Engineer: The target is the plasmid maintenance system killer protein of Levilactobacillus lanxiensis, or possibly one domain of it: MINKGKENKNFAVLLRSYLVGAEKLKSKLRGNLMELDFESHKLGKIFNTHVSMVKRFGPLIAHGVEKRLAEIQSAERLSQISHLPPARLHLLLGDLQDFYAVSVTSNVRLVFYGLDMYGKQIVDKERITKIVITKVSDYHDK

The starting nanobody, numbered sequentially rather than by an antibody scheme, is: QVQLVESGGGLVQAEGSLRLSCLVSGDAFSDNMVGWYRQAPGKQREFVARIMRFGITSYADSVRGRFTISKDNSKKTLYLQMGSLQPEDTAVYYCRLEGDDDYWGQGTQVTVSS

Here is the predicted structure of the unmutated complex.
């Protein structure tokens, strides 16, 4: 008998379908949870699998990103993410005005902007229900 | 390879209008943030405007209400409509495709005379 995981085809697809279903169930039972999206299709593909994230960022950064994303996906609003370590949620200035970041490692951050329930970009973290991830960058990057 | 080519700069009188264009080669135009930055002589480059995914736009406070950013995905062209121009808007204007990958154009000069 061949591995029934492979025989049931697309175990990764089934797992993703389960995770989507679990998220929808959580919304029905506890209210809507934060949605994640990506500014670019390329970035979204990188984040689809642990392997591609490790290849792109290395294992330490990939693990940190996954941890931050799990925390954000379990929140109903961005305001539920702490400004204190380890996440250190904070609003950015300058060229990234009105963007947020969370720490991934001591030197690396995840950069995103927030949307309200109507899809409008806002900075009020009490009203942000969706984020759009733009990059993973070193704090020393320009 | 991604290349960005700005055009439409020039000399214009105060209170005038000008439209900048940026033609983007390559596949990344529709899938990334695109925007305009400017650098006046002796100053640091500063953000002007950007279009994010889903058509969300953002403007620096100094240009809000006077400038309008737009794009045409079929032509892979980014636009900046500049109105009510003032001498302090004089700068080299740069097109930027930004995100996980980051690309800059060579810039186009805008000069606003009184």

What is the site like?

Analyst: It mixes hydrophobic target residues, including Leu43, Leu96, Phe99 and Tyr113, with charged ones such as Glu39, Lys42, Asp95 and Lys135. All structures and swap effects here are inferred from computer predictions, not measured.

Engineer: What does swapping the binder's Gly99 to Ile in CDR3 do?

Analyst: The starting design, our initial reference, has no reliable pose, so its contacts are unknown. The swap is expected to reduce affinity, and the pose stays too uncertain to say why.

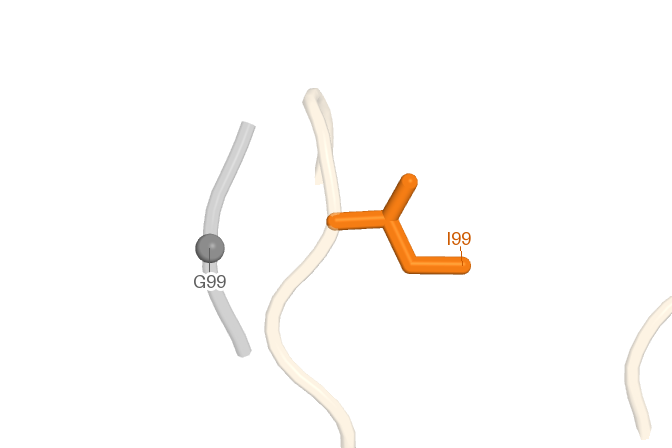
Gly99 to Ile in overlay, old residue gray and new orange, with no target residue (blue in other close-ups) near enough to draw. Throughout, dashed lines are the polar contacts of just the one model drawn; the text goes by what most predictions agree on, which may be fewer bonds.

Engineer: And Arg53 to Ile, in CDR2?

Analyst: The modelled interface deteriorates, again without dependable contacts to interpret.

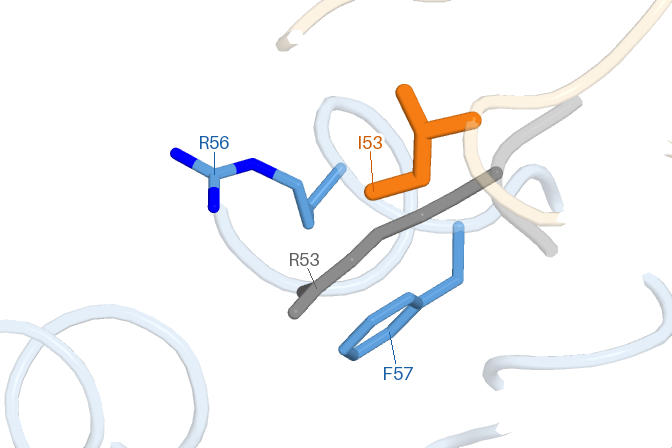
Arg53 to Ile in overlay, with target Arg56 and Phe57.

Engineer: Suppose a candidate combines Asp31 to Ser in CDR1 with Ile56 to Leu and Ser58 to Gly in CDR2.

Analyst: Together they are predicted to reduce affinity. The placement remains unsettled, and no single swap can be blamed.

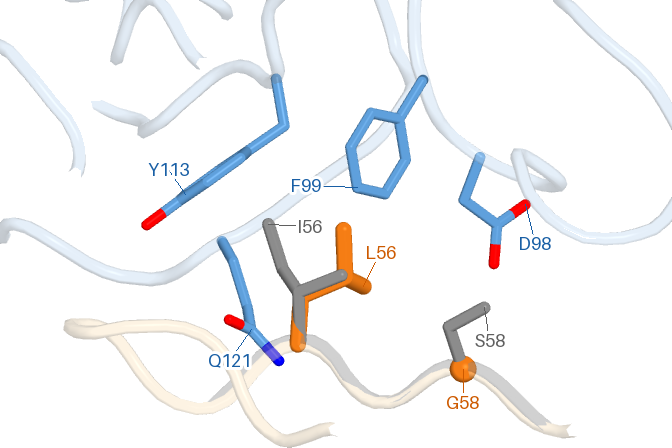
Ile56 to Leu and Ser58 to Gly in overlay, with target Asp98, Phe99, Tyr113 and Gln121.

Engineer: What about Ile56 to Met alone?

Analyst: With this more flexible hydrophobic side chain, the modelled interface worsens. There is no trustworthy pose to explain it.

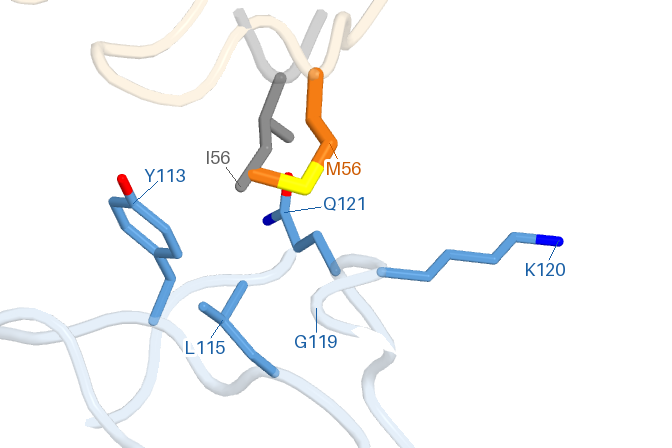
Ile56 to Met, with target Tyr113, Leu115 and Gln121.

Engineer: Also in CDR2, how does Arg50 to Gly fare?

Analyst: Removing the side chain is expected to reduce affinity, and the pose is still unresolved. The starting design remains the reference.

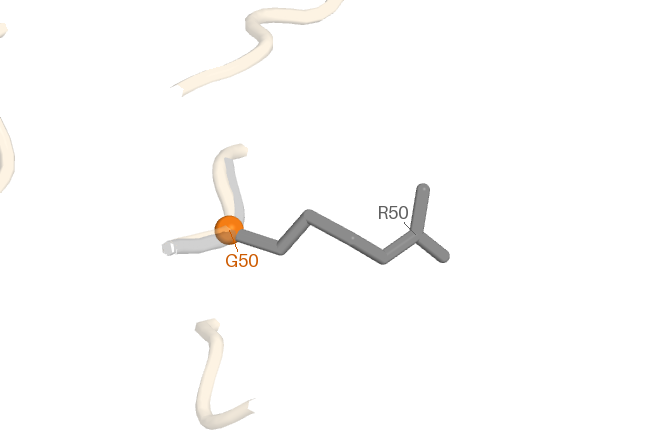
Arg50 to Gly in overlay, with no target residue close enough to show.

Engineer: Take Met52 to Ala in CDR2, with Glu98 to Leu and Asp100 to Ile in CDR3.

Analyst: The modelled interface improves greatly, and this candidate becomes the reference. It has a defined pose: Leu98 rests against target Phe99, Ile100 lies against Lys42 and Leu43 on a target helix, and Ala52 grazes target Glu39 and Tyr113.

Two carboxylates, costly to bury, have become hydrophobic groups, which plausibly suit an aromatic ring, a leucine and the carbon stem of a lysine. The smaller alanine may allow a closer approach. The three arrive together, so their shares are unknown.

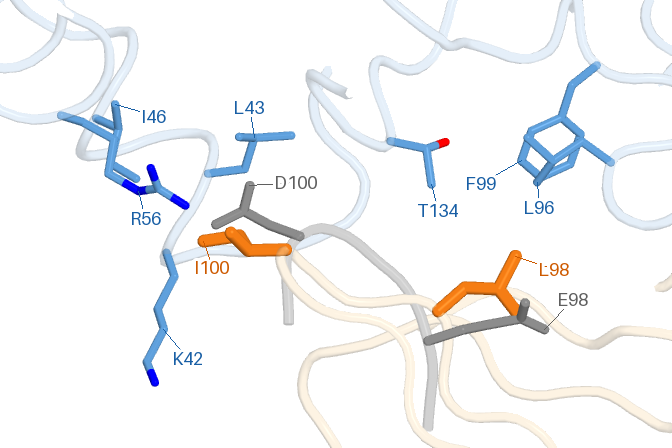
Asp100 to Ile and Glu98 to Leu, with target Lys42, Leu43, Leu96 and Phe99.

Engineer: From there, what happens with Arg53 to Phe?

Analyst: Arg53 hydrogen-bonds to the backbone of target Phe38 and Glu39 and to His41, and lies against the latter two. Its own backbone also bonds to Glu39. The swap is expected to reduce affinity sharply.

Phe53 keeps the packing and its own backbone bond, and binder Phe54 now leans on target Asp37. However, the side-chain hydrogen bonds vanish, as does a salt bridge from binder Arg45 to target Asp95. Packing apparently cannot replace those polar contacts.

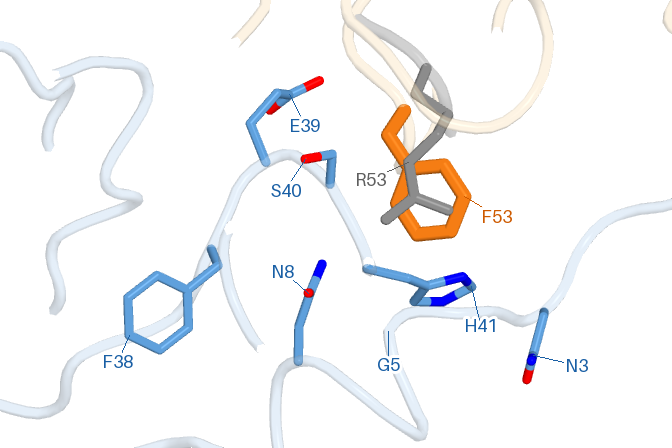
Arg53 to Phe, with target Phe38, Glu39, Ser40 and His41.

Engineer: And Arg53 to Leu, starting from those same contacts?

Analyst: The modelled interface deteriorates severely, leaving no reliable pose. Leucine's side chain cannot donate hydrogen bonds either, which fits the same explanation.

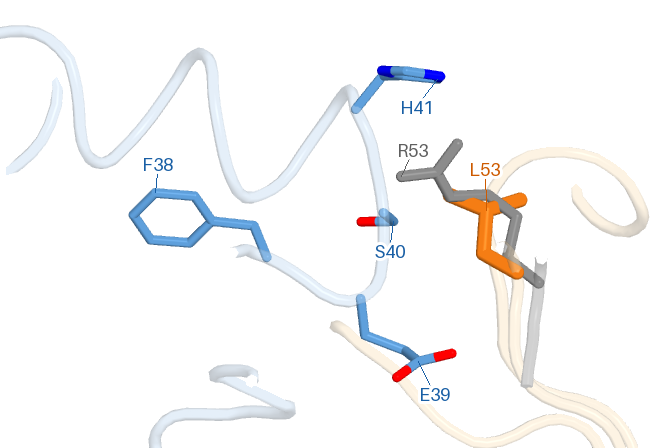
Arg53 to Leu, with target Phe38 through His41.

Engineer: How about Gly99 to Val?

Analyst: Gly99 only brushes target Thr134 and Lys135. A large reduction in affinity is predicted. Val99 makes just a glancing contact with Lys135, and binder Arg45 loses its bridge to target Asp95. Perhaps the loop needs a backbone shape that glycine adopts more easily.

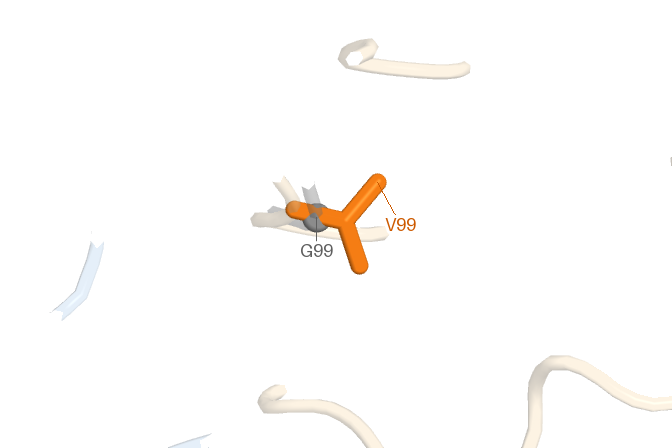
Gly99 to Val, with no target residue within drawing range.

Engineer: Consider Asp31 to Gly, Arg50 to Glu and Ser58 to Thr together.

Analyst: Asp31 sits against target Ser40 and His41, hydrogen-bonding to His41 and the backbone of His41 and Lys42. Arg50 bonds to the backbone of target Gln97 and rests on Phe99, while Ser58 skims target Asp98 and Gln121. The modelled interface deteriorates greatly, and the pose becomes uncertain. Lost hydrogen bonds or the charge reversal could be responsible.

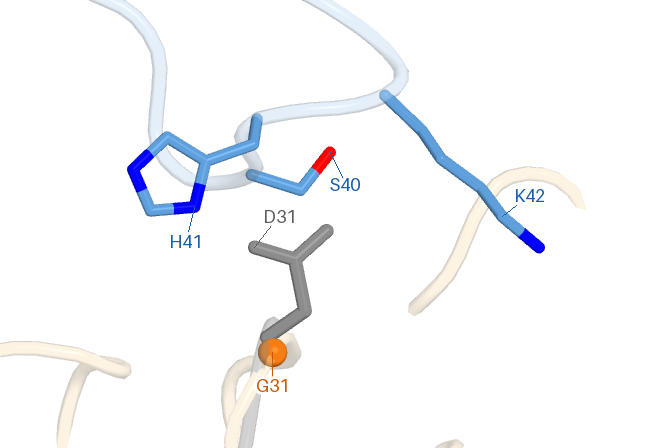
Asp31 to Gly in overlay, with target Ser40, His41 and Lys42.

Engineer: What does Arg96 to Asn do in CDR3?

Analyst: Arg96 hydrogen-bonds to the backbone of target Asp95, but also puts its positive charge near target Lys135. The swap is expected to enhance affinity and is carried into the reference.

Asn96 has no persistent target contact. Elsewhere, binder Arg50 gains a bond to the Asp95 backbone, and binder Leu98 adds packing against target Leu96 and Thr134. Relieving the repulsion probably lets these residues settle closer.

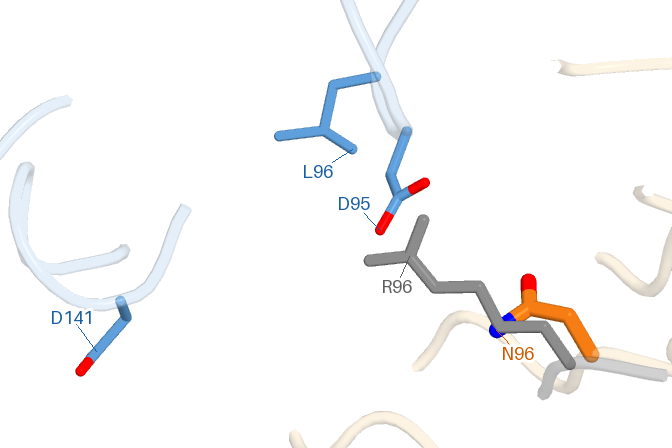
Arg96 to Asn, with target Asp95, Leu96 and Asp141.

Engineer: What of Met33 to Ser in CDR1, with Arg53 to Leu and Leu98 to Gln?

Analyst: Met33 nestles against target Glu39, Phe99 and Tyr113, with its backbone bonded to Glu39. Arg53 still bonds to target Phe38 and Glu39, and Leu98 covers target Leu96, Phe99 and Thr134. This candidate is expected to reduce affinity substantially. No dependable pose remains. Arg53 to Leu is already damaging alone in the previous reference, so the cost of the other two is unclear.

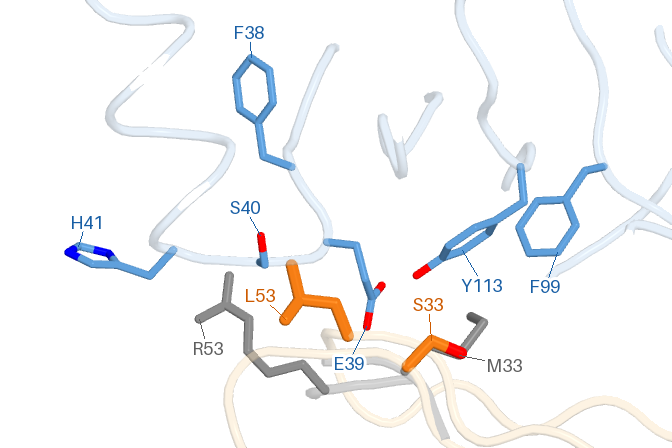
Arg53 to Leu and Met33 to Ser in overlay, with target Phe38 through His41, Phe99 and Tyr113.

Engineer: And Arg53 to Asn, Ser58 to Thr and Ile100 to Thr?

Analyst: Besides Arg53's bonds, the reference has Ser58 hydrogen-bonded to target Gln121, and Ile100 against target Lys42 and Leu43. The modelled interface deteriorates markedly, with no clear placement. Asparagine may be too short to stand in for arginine, and threonine offers less hydrophobic surface than isoleucine, but the effects cannot be separated.

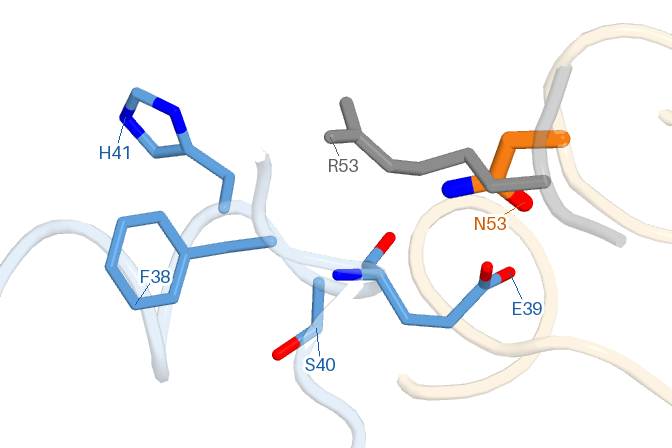
Arg53 to Asn in overlay, with target Phe38 through His41.

Engineer: Another candidate has Asn32 to Arg in CDR1, Ser58 to Ala and Leu98 to Phe.

Analyst: Asn32 lightly touches target Glu39 and Ser40, while Ser58 and Leu98 have the contacts just described. Predicted affinity falls steeply, and the pose is unreliable. Alanine lacks the hydroxyl for bonding to target Gln121, and either larger side chain might crowd the interface.

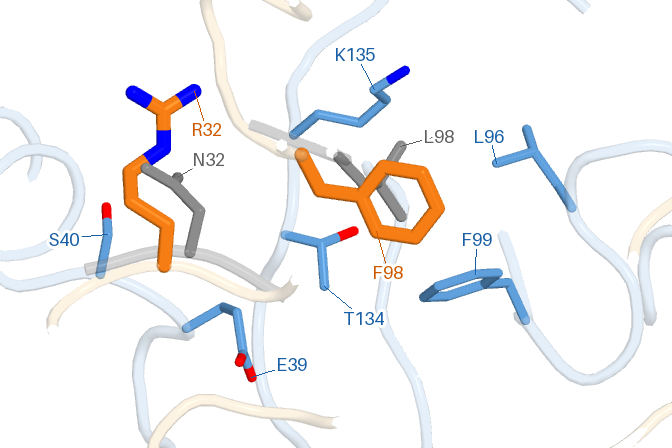
Leu98 to Phe and Asn32 to Arg, with target Glu39, Ser40, Leu96, Phe99 and Thr134.

Engineer: How does Gly99 to Tyr compare with the reference?

Analyst: Gly99 still scarcely meets target Thr134 and Lys135. With tyrosine, the modelled interface deteriorates badly and loses its defined pose. Isoleucine, valine and tyrosine all fare worse than glycine, suggesting that its small size or flexibility matters.

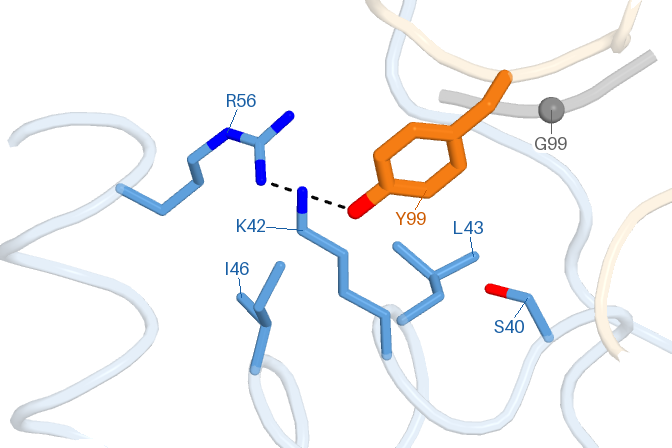
Gly99 to Tyr, with target Ser40, Lys42, Leu43, Ile46 and Arg56.

Engineer: What about Met33 to Thr by itself?

Analyst: Met33 spans target Glu39, Phe99 and Tyr113. The swap is expected to reduce affinity greatly, and no new contacts can be assigned with confidence. Short, branched threonine probably cannot reach across the two aromatic rings as methionine does.

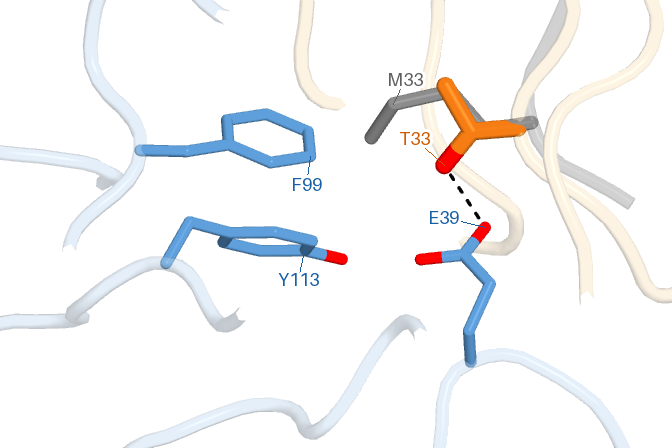
Met33 to Thr, with target Glu39, Phe99 and Tyr113.

Engineer: And Phe54 to Ser, in CDR2?

Analyst: Phe54 makes only marginal contact with target Asp37. The modelled interface improves, so this candidate becomes the reference. Ser54 has no stable target partner, and the contacts do not explain the gain. A small polar residue may simply suit a spot beside a carboxylate better.

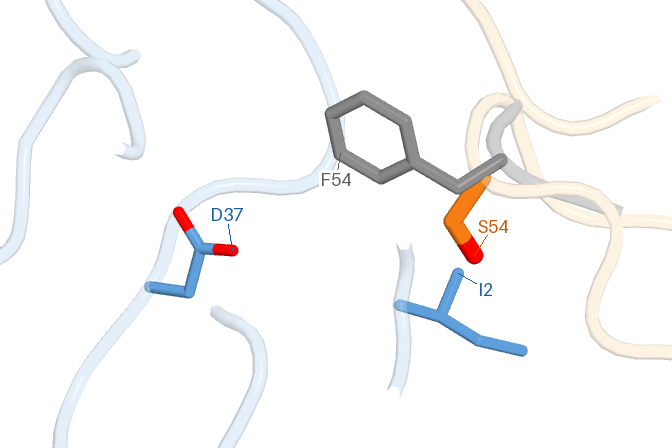
Phe54 to Ser, with target Ile2 and Asp37.

Engineer: Which design comes out best overall?

Analyst: The one carrying Met52 to Ala, Phe54 to Ser, Arg96 to Asn, Glu98 to Leu and Asp100 to Ile. Its interface is confidently modelled, and the swaps together are expected to enhance affinity greatly over the start. Its sequence is: QVQLVESGGGLVQAEGSLRLSCLVSGDAFSDNMVGWYRQAPGKQREFVARIARSGITSYADSVRGRFTISKDNSKKTLYLQMGSLQPEDTAVYYCNLLGIDDYWGQGTQVTVSS

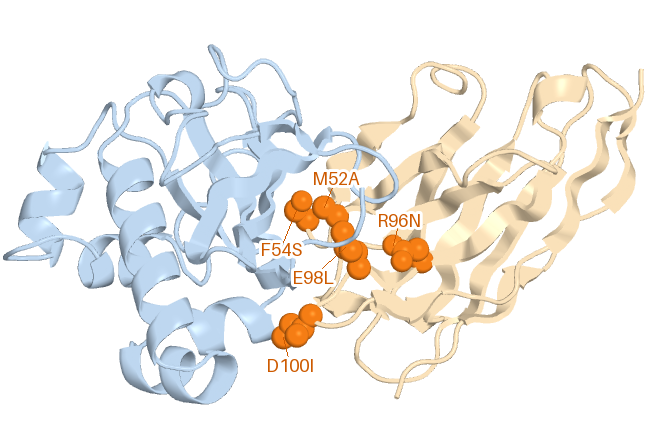
The final complex, with the target pale blue, the binder pale orange and side chains that differ from the start as orange spheres.

Engineer: So what does this target want from a binder?

Analyst: The predictions favor hydrophobic packing flanked by hydrogen bonds. Binder Met33 and Leu98 supply nonpolar side chains around target Phe99, and Ile100 meets target Lys42. The target stretch from Phe38 to Lys42 takes polar partners, namely binder Asp31 and especially a long hydrogen-bond donor, Arg53.

Target Asp95 engages the binder's framework residues Tyr37, Arg45 and Trp104, while binder Arg50 bonds to the backbone of target Asp95 and Gln97. Binder Ser58 bonds to target Gln121, and binder Asp102 forms a salt bridge with target Lys135, though none of these is tested alone in this pose.

On the binder, the predictions favor glycine at 99, a neutral residue at 96 and a small polar one at 54, and they accommodate alanine at 52. They argue against replacing Arg53, shortening Met33, enlarging Gly99 or placing positive charge near target Lys135. Acidic residues at 98 and 100 also look unfavorable, though that rests on a combined swap.